Mutating a nanobody against translation initiation factor IF-1

The target was translation initiation factor IF-1, modelled with this sequence: MPKDDSIEVEGTVMEPLPNAMFRVVLDNGHKVLAHISGKMRMHFIRILPGDKVKVELSPYDLTRGRITYRAK

The starting nanobody, numbered sequentially along its chain, was: QVQLVESGGGLAQAGGSLRLSCAASGRTSNILTVAWFRQPPGKEREFVAAGWVDGPTTYYADSVKGRFTISRDNAKNTVYLQMNSLKPEDTAVYYCAASAQVDDSELNREIYWGQGTQVTVSS

Predicted structure:
């Protein structure tokens, strides 16, 4: 299957931040700032501290990303 | 407040190797991540490799995985791109980039770019 160039990682949500952002600690220990994906927003997914998430990192700035999945 | 200067580009034969360097100066202690991008002739700039300055984790575009290696020497504030098994498709201007924390705010980032170094791979 073709692969896209997105950088997908896993992490744990630490806290909400201003401007609908979240601080996420990745499994490698690094902290990133991430927003919720539009698809998740349209399904009214709420993100809470402690949630396990998948984040798509920006190749232009690995400290920024988009939350694309929340584990139950 | 960060300056990046690439070097090491040039002409290579297909199958050959080159090593690019990116020297950082200025407020280098604020740098969080480093990356290489490239712009092939007539195309948009594209991602090549990226990594964190204080950890071993690195990421690569699928087109270069297994052939290119990003590394760094934090004592010298220098980022490297080892390019092996070069292909004519790797011909591009290669740019070093860094994401840095702006003073006094962990929410603000600045992205700095070098001026680029030309890599040309002939068949």
């Amino acid at each position: 299957m073709p692969k896209d160039d997105s950088i997908e990682v896993e992490g744990t949500v630490m806290e909400p931040l201003p401007n609908a952002m979240f601080r996420v600690v990745l499994d490698n220990g690094h902290k990133v700032l991430a927003h919720i994906s539009g698809k998740m927003r349209m399904h009214f997914i709420r993100i809470l501290p402690g949630d396990k998430v998948k984040v798509e990192l920006s190749p232009y700035d690995l400290t920024r990303g988009r939350i694309t999945y929340r584990a139950k | 407040q960060v300056q990046l200067v690439e070097s090491g580009g040039g002409l290579a034969q297909a199958g050959g190797s080159l090593r690019l360097s990116c020297a950082a100066s200025g407020r280098t202690s604020n740098i969080l991540t480093v990356a290489w991008f490239r712009q092939p002739p007539g195309k948009e700039r594209e991602f090549v490799a990226a990594g964190w300055v204080d950890g071993p984790t690195t990421y690569y575009a699928d087109s270069v995985k297994g052939r290119f290696t990003i590394s760094r020497d934090n004592a010298k504030n220098t980022v490297y791109l080892q390019m092996n098994s070069l292909k004519p498709e790797d011909t591009a201007v290669y740019y070093c980039a860094a994401s840095a924390q702006v003073d006094d705010s962990e929410l603000n980032r600045e992205i700095y770019w070098g001026q680029g170094t030309q890599v040309t791979v002939s068949s």

All structures and changes in binding were computational predictions, and none was confirmed by measurement.

The first candidate carried Trp52Ile in CDR2 and Ser99Gly in CDR3. In the starting nanobody, which served as the reference, Trp52 lay against the target's His30, Val32, Leu62 and Thr63, while Ser99 hydrogen-bonded to its Asp61. The variant showed greatly reduced predicted binding. No reliable complex emerged, and the loss of either the broad ring or the serine side chain could have been responsible.

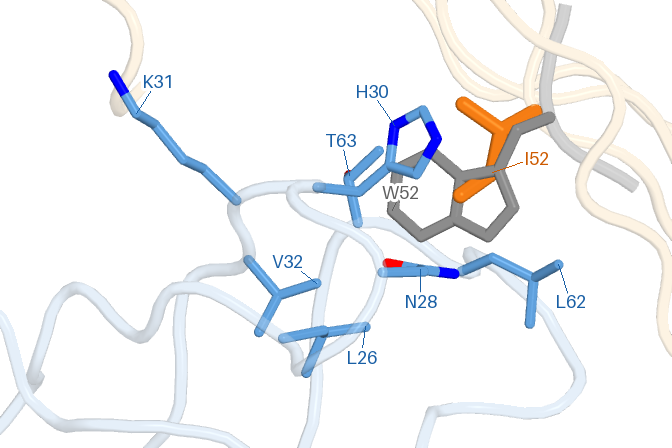
Trp52Ile near target His30, Val32, Leu62 and Thr63, with the old side chain gray, the new one orange and target residues blue. The close-ups each come from a single predicted structure, whose polar contacts are dashed; some don't hold up in repeat predictions, and the text doesn't count them.

Ser99Tyr alone replaced the small partner of the target's Asp61 with an aromatic ring. Following this mutation, predicted binding fell sharply. The model found no dependable pose, which suggested too little room for the ring.

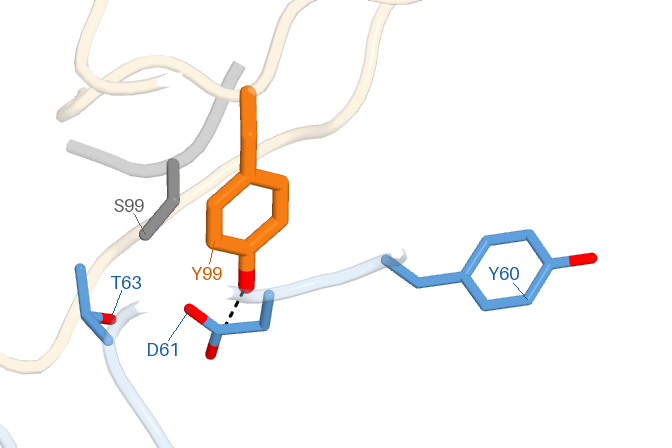
Ser99Tyr with target Tyr60, Asp61 and Thr63.

Leu107Ile, Asn108Ser and Ile111Ala were combined in CDR3. Leu107 had touched the target's Leu17, Pro18 and Leu33 and made a backbone hydrogen bond to Arg64. Asn108 grazed that arginine, and Ile111 rested on target Asp61. The set was roughly neutral for predicted binding and was not kept. The backbone bond survived and Ser108 stayed peripheral, but the packing at 107 and 111 disappeared. A new salt bridge from binder Arg109 to Asp61 may have compensated.

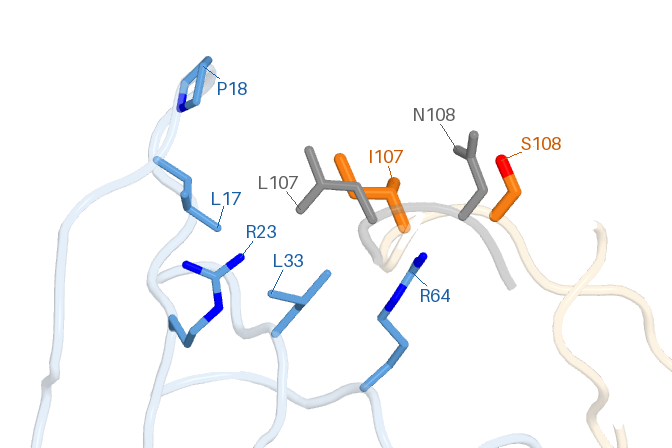
Leu107Ile and Asn108Ser with target Leu17, Pro18, Leu33 and Arg64.

Gly55Asn and Tyr59Val altered CDR2, where Gly55 brushed the target's His30 and Tyr59 covered its Ile7, Val9, Leu57 and Leu62. This candidate showed much weaker predicted binding. Its placement was uncertain. Valine was plausibly too short to cover that hydrophobic patch, though its effect was not isolated.

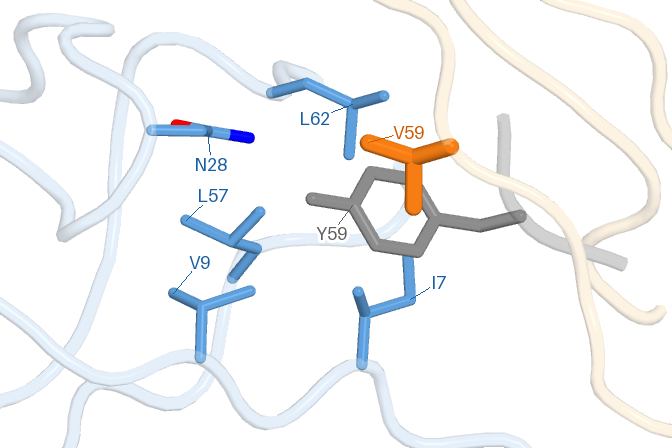
Tyr59Val with target Ile7, Val9, Leu57 and Leu62.

Thr33Phe enlarged a CDR1 residue that sat against the target's Leu62. Afterwards, modelled binding was greatly reduced. No credible complex formed. Although phenylalanine suits leucine chemically, it probably needed more space than threonine had occupied.

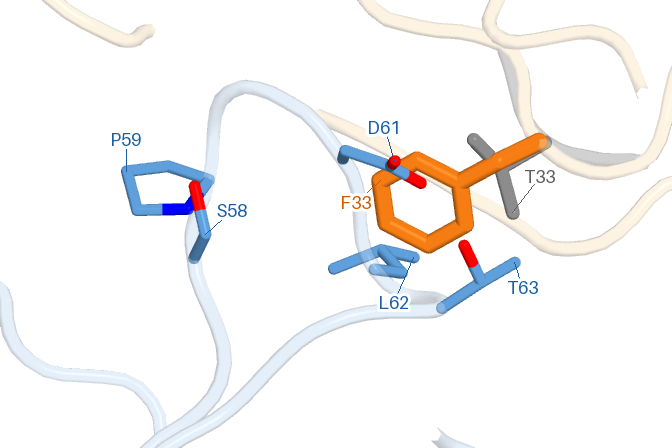
Thr33Phe, overlaid on the earlier design's pose, with target Pro59, Asp61, Leu62 and Thr63.

Trp52Thr and Tyr59His changed both CDR2 aromatics flanking the target's Leu62, one also reaching His30 and the other Ile7 and Val9. The pair amounted to a large predicted downgrade. The nanobody had no settled position, perhaps because smaller, more polar side chains buried the hydrophobic surface poorly.

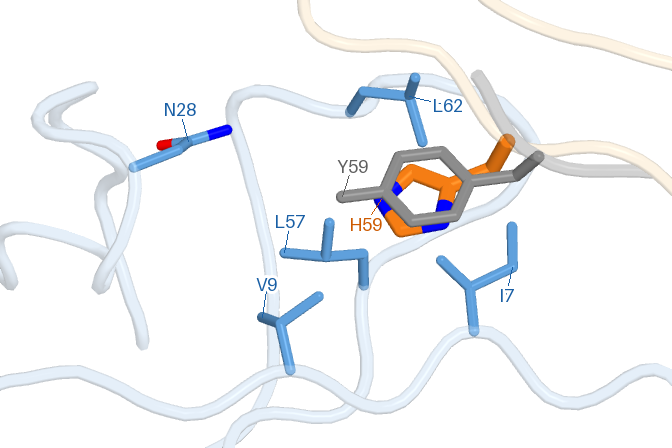
Tyr59His with target Ile7, Val9, Leu57 and Leu62.

Ala50Met lengthened another CDR2 residue in contact with the target's Leu62. The variant showed far poorer predicted binding. It could not be placed reliably, suggesting that a methyl group already filled the available space.

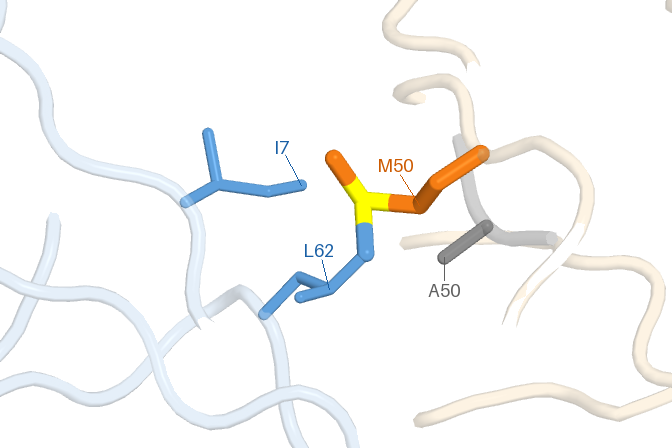
Ala50Met with target Ile7 and Leu62.

Ser99Tyr returned alongside Leu107Val and Asn108Val, at binder positions that had met the target's Asp61, the surface around Leu33, and Arg64, respectively. With these mutations, predicted binding dropped steeply. No convincing pose remained. Tyr99 had done as much alone, so little could be learned about the valines.

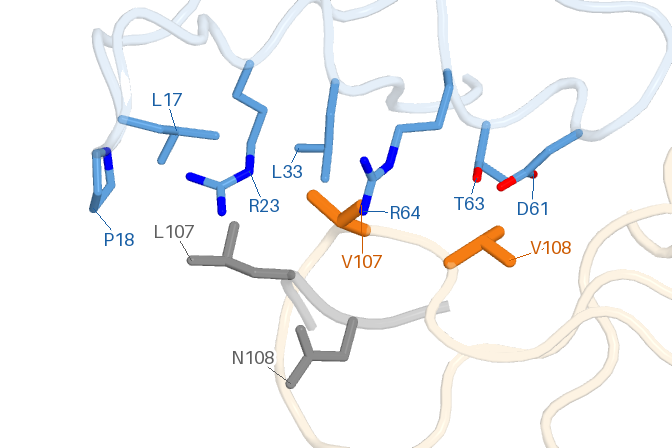
Leu107Val and Asn108Val, overlaid on the earlier design's pose, with target Leu17, Pro18, Leu33 and Arg64.

Ala50Ile, Gly55His and Leu107Val changed residues lying by the target's Leu62, His30 and Leu33, respectively. Together they were a major setback for predicted binding. The complex was poorly defined. Crowding at 50 would fit the methionine result, but the other mutations could have contributed.

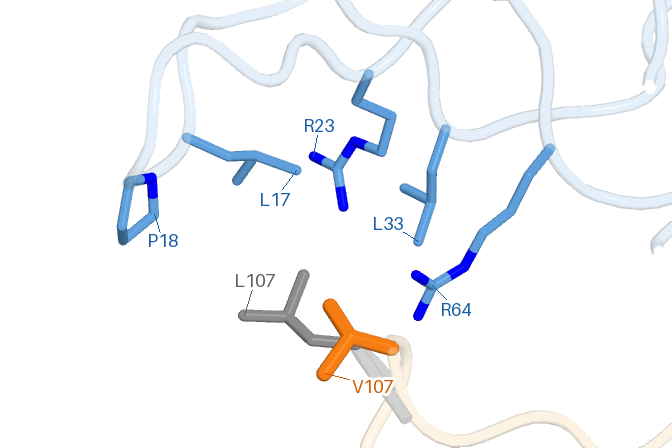
Leu107Val with target Leu17, Pro18 and Leu33.

Ser99His put an imidazole in place of the serine bonded to the target's Asp61. This candidate showed reduced predicted binding, though less severely than with tyrosine. Its pose was again unreliable. Histidine can donate a hydrogen bond to aspartate, so bulk seemed the likelier problem.

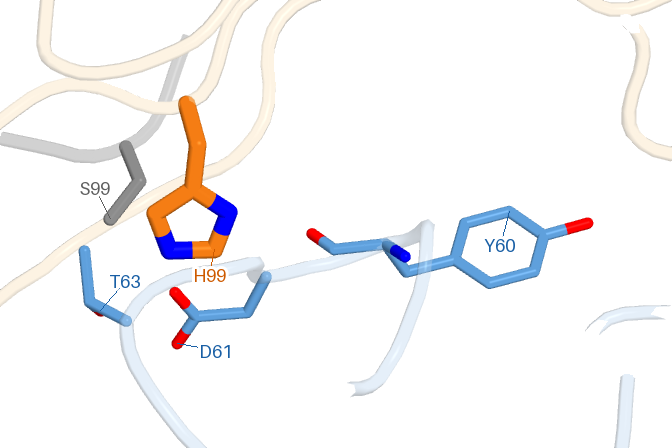
Ser99His with target Tyr60, Asp61 and Thr63.

Gly55Asn was paired with Ser99Lys, changing the light touch on the target's His30 and the hydrogen-bond partner of its Asp61. Following these mutations, predicted binding was reduced. Asn55 leaned on His30 and bonded to the backbone of target Asn28, and binder Asp54 gained a hydrogen bond to His30. Lys99, however, touched Asp61 without forming a salt bridge, and the binder lost packing against target Pro18, Val32 and Thr63. The long lysine may have disturbed the fit.

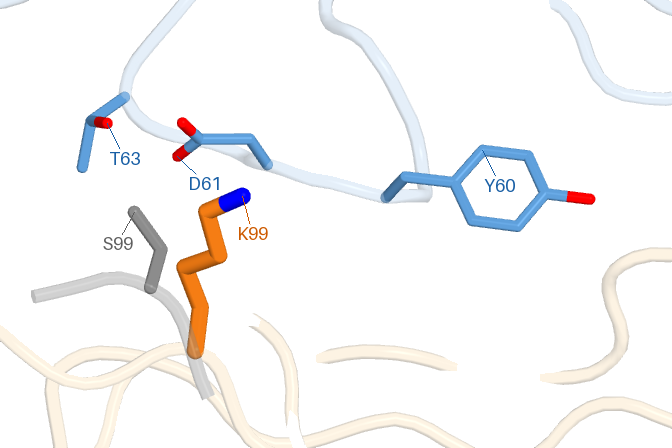
Ser99Lys with target Tyr60, Asp61 and Thr63.

Arg109His replaced a CDR3 residue that hydrogen-bonded to the target's Thr63. It was a predicted upgrade, and this candidate became the reference. His109 bonded to both Asp61 and Thr63 and packed against the threonine, although binder Leu107 lost contact with target Pro18. The compact ring probably presented its nitrogens to this polar loop better than the flexible arginine had.

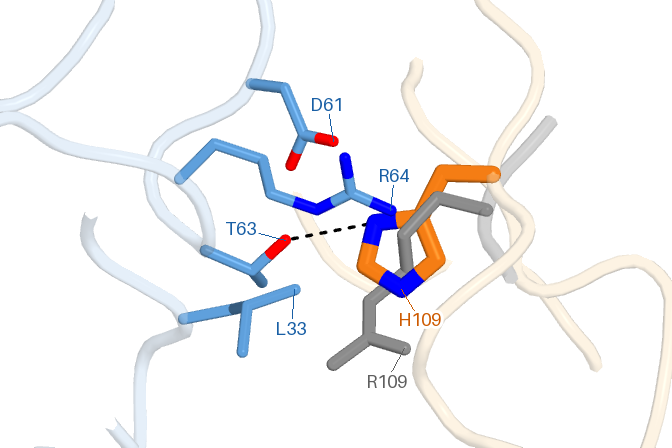
Arg109His with target Asp61, Thr63 and Arg64.

Trp52Val, made on the His109 reference, removed the ring spanning the target's His30, Val32, Leu62 and Thr63. The variant showed greatly reduced predicted binding. Val52 still reached His30 and Leu62 but neither of the others. Consistent with the isoleucine and threonine candidates, a small branched side chain appeared a poor substitute for a broad, flat one.

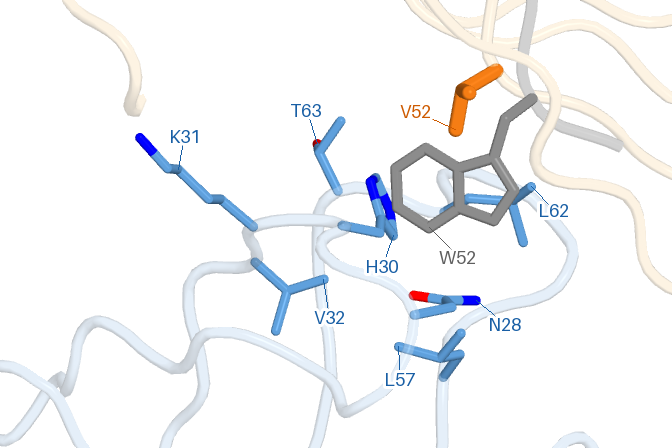
Trp52Val with target His30, Val32, Leu62 and Thr63.

Thr33Met offered a flexible chain in place of the threonine beside the target's Leu62. After this change, computed binding fell markedly. No trustworthy pose was found. As with phenylalanine, excess size was a likely cause, though the missing hydroxyl could also have mattered.

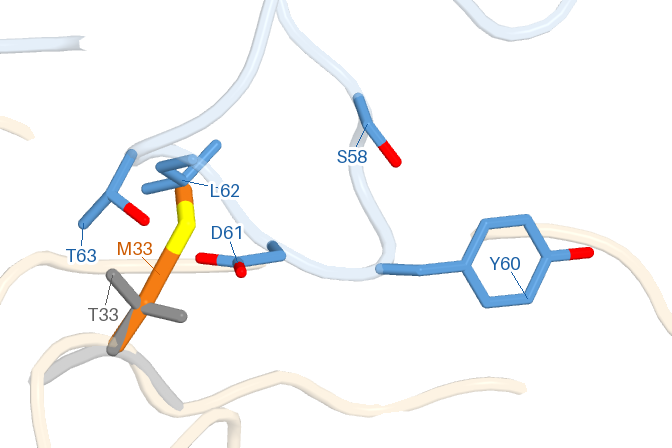
Thr33Met, overlaid on the earlier design's pose, with target Asp61, Leu62 and Thr63.

Trp52Tyr and Ser99Ala revisited the ring over the target's His30, Val32, Leu62 and Thr63 and the serine bonded to its Asp61. The pair was an upgrade to predicted binding, and both joined His109 in the reference. Tyr52 gave up Val32 and Thr63 but kept His30 and Leu62, adding a hydrogen bond to the Leu62 backbone. Ala99 still touched Asp61, and binder His109 gained packing on target Arg64. Neither mutation was tested alone, but the result suggested that an aromatic at 52 and smallness at 99 mattered more than the original contacts.

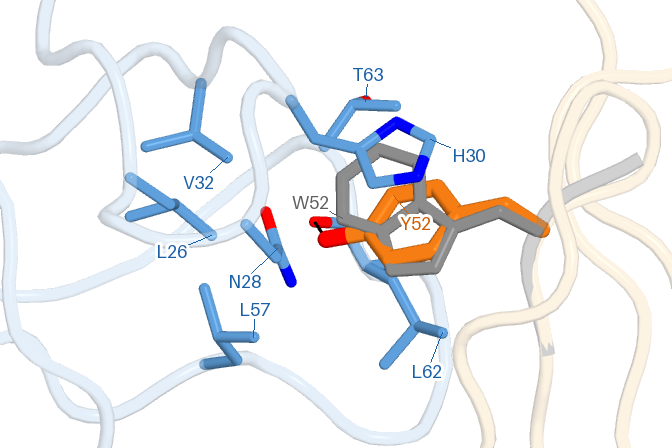
Trp52Tyr with target His30, Val32, Leu62 and Thr63.

His109Tyr exchanged the ring that bonded to the target's Asp61 and Thr63 and lay against Arg64. This candidate showed much weaker predicted binding. The model could not position it with confidence. Tyrosine's longer rigid ring, with its polar group at the far end, probably could not reproduce histidine's bonding geometry.

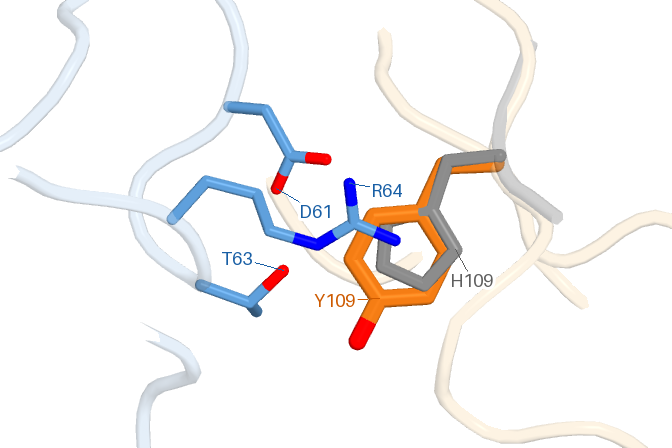
His109Tyr, overlaid on the earlier design's pose, with target Asp61, Thr63 and Arg64.

Gly51Tyr, Thr57Ser and Leu107Trp came together. In CDR2, Gly51 skimmed the target's Leu62 and Thr57 its Asn28 and His30, while Leu107 by now held only its backbone bond to target Arg64. Following these mutations, predicted binding was greatly reduced. No clear pose emerged. Either new ring might have been hard to accommodate, but the sparse original contacts did not explain the loss.

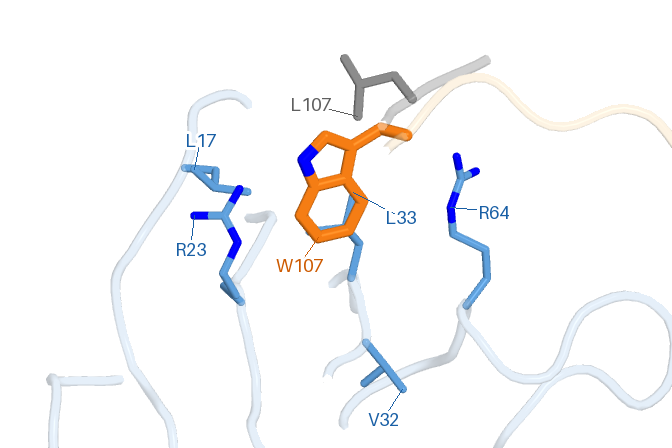
Leu107Trp, overlaid on the earlier design's pose, with target Leu17, Arg23, Leu33 and Arg64.

Gly51Arg, Asp54Val and Tyr59Phe all fell in CDR2. Gly51 and Asp54 had only slight contact with the target's Leu62 and His30, respectively. Tyr59 covered target Ile7, Val9, Leu57 and Leu62 and, in this reference, hydrogen-bonded to Asn28. The combination was a predicted upgrade, and all three mutations were kept. Phe59 preserved the hydrophobic packing without the hydrogen bond, Val54 made a backbone hydrogen bond to His30, and Arg51 remained marginal. A less polar surface at 54 and 59 may have been easier to bury, but no single mutation could be credited.

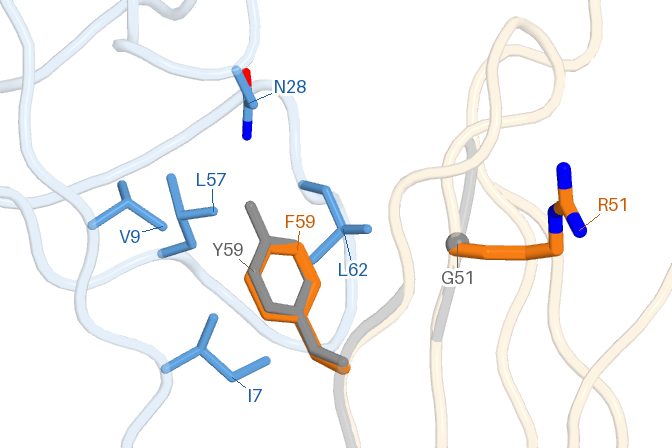
Tyr59Phe and Gly51Arg with target Ile7, Val9, Asn28, Leu57 and Leu62.

That candidate was the best overall, carrying Gly51Arg, Trp52Tyr, Asp54Val, Tyr59Phe, Ser99Ala and Arg109His. It was predicted to bind far better than the starting nanobody, with moderate confidence in the modelled interface. Its sequence was: QVQLVESGGGLAQAGGSLRLSCAASGRTSNILTVAWFRQPPGKEREFVAARYVVGPTTFYADSVKGRFTISRDNAKNTVYLQMNSLKPEDTAVYYCAAAAQVDDSELNHEIYWGQGTQVTVSS

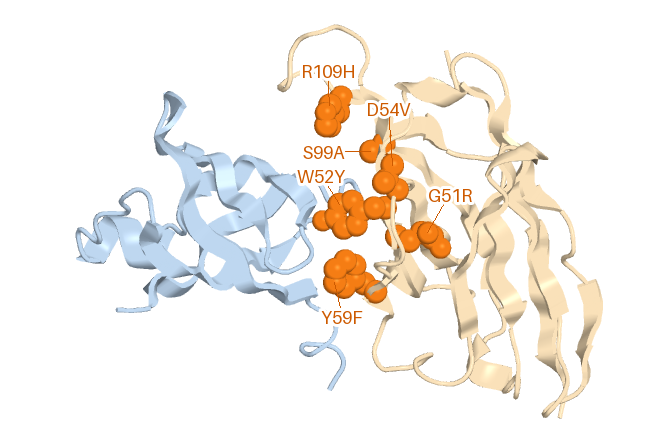
The whole final complex, with the target pale blue, the binder pale orange and side chains that differ from the start as orange spheres.

The predictions favored a binder that enclosed the target's Leu62 with small residues at 33 and 50 and aromatic rings at 52 and 59. Tyrosine at 52 could also bond to the target backbone, and phenylalanine at 59 sufficed to cover Ile7, Val9 and Leu57. Beside the target's Asp61 and Thr63, they favored alanine or serine at binder position 99 and a hydrogen-bonding histidine at 109. Further contacts persisted without being tested: framework Phe37, Phe47 and Trp113 lay around target Pro59 and Tyr60, and binder Glu106 formed a salt bridge with target Arg23. The changes to avoid, by these predictions, were added bulk at 33, 50 or 99, tyrosine at 109, and small branched replacements for the ring at 52 and probably at 59.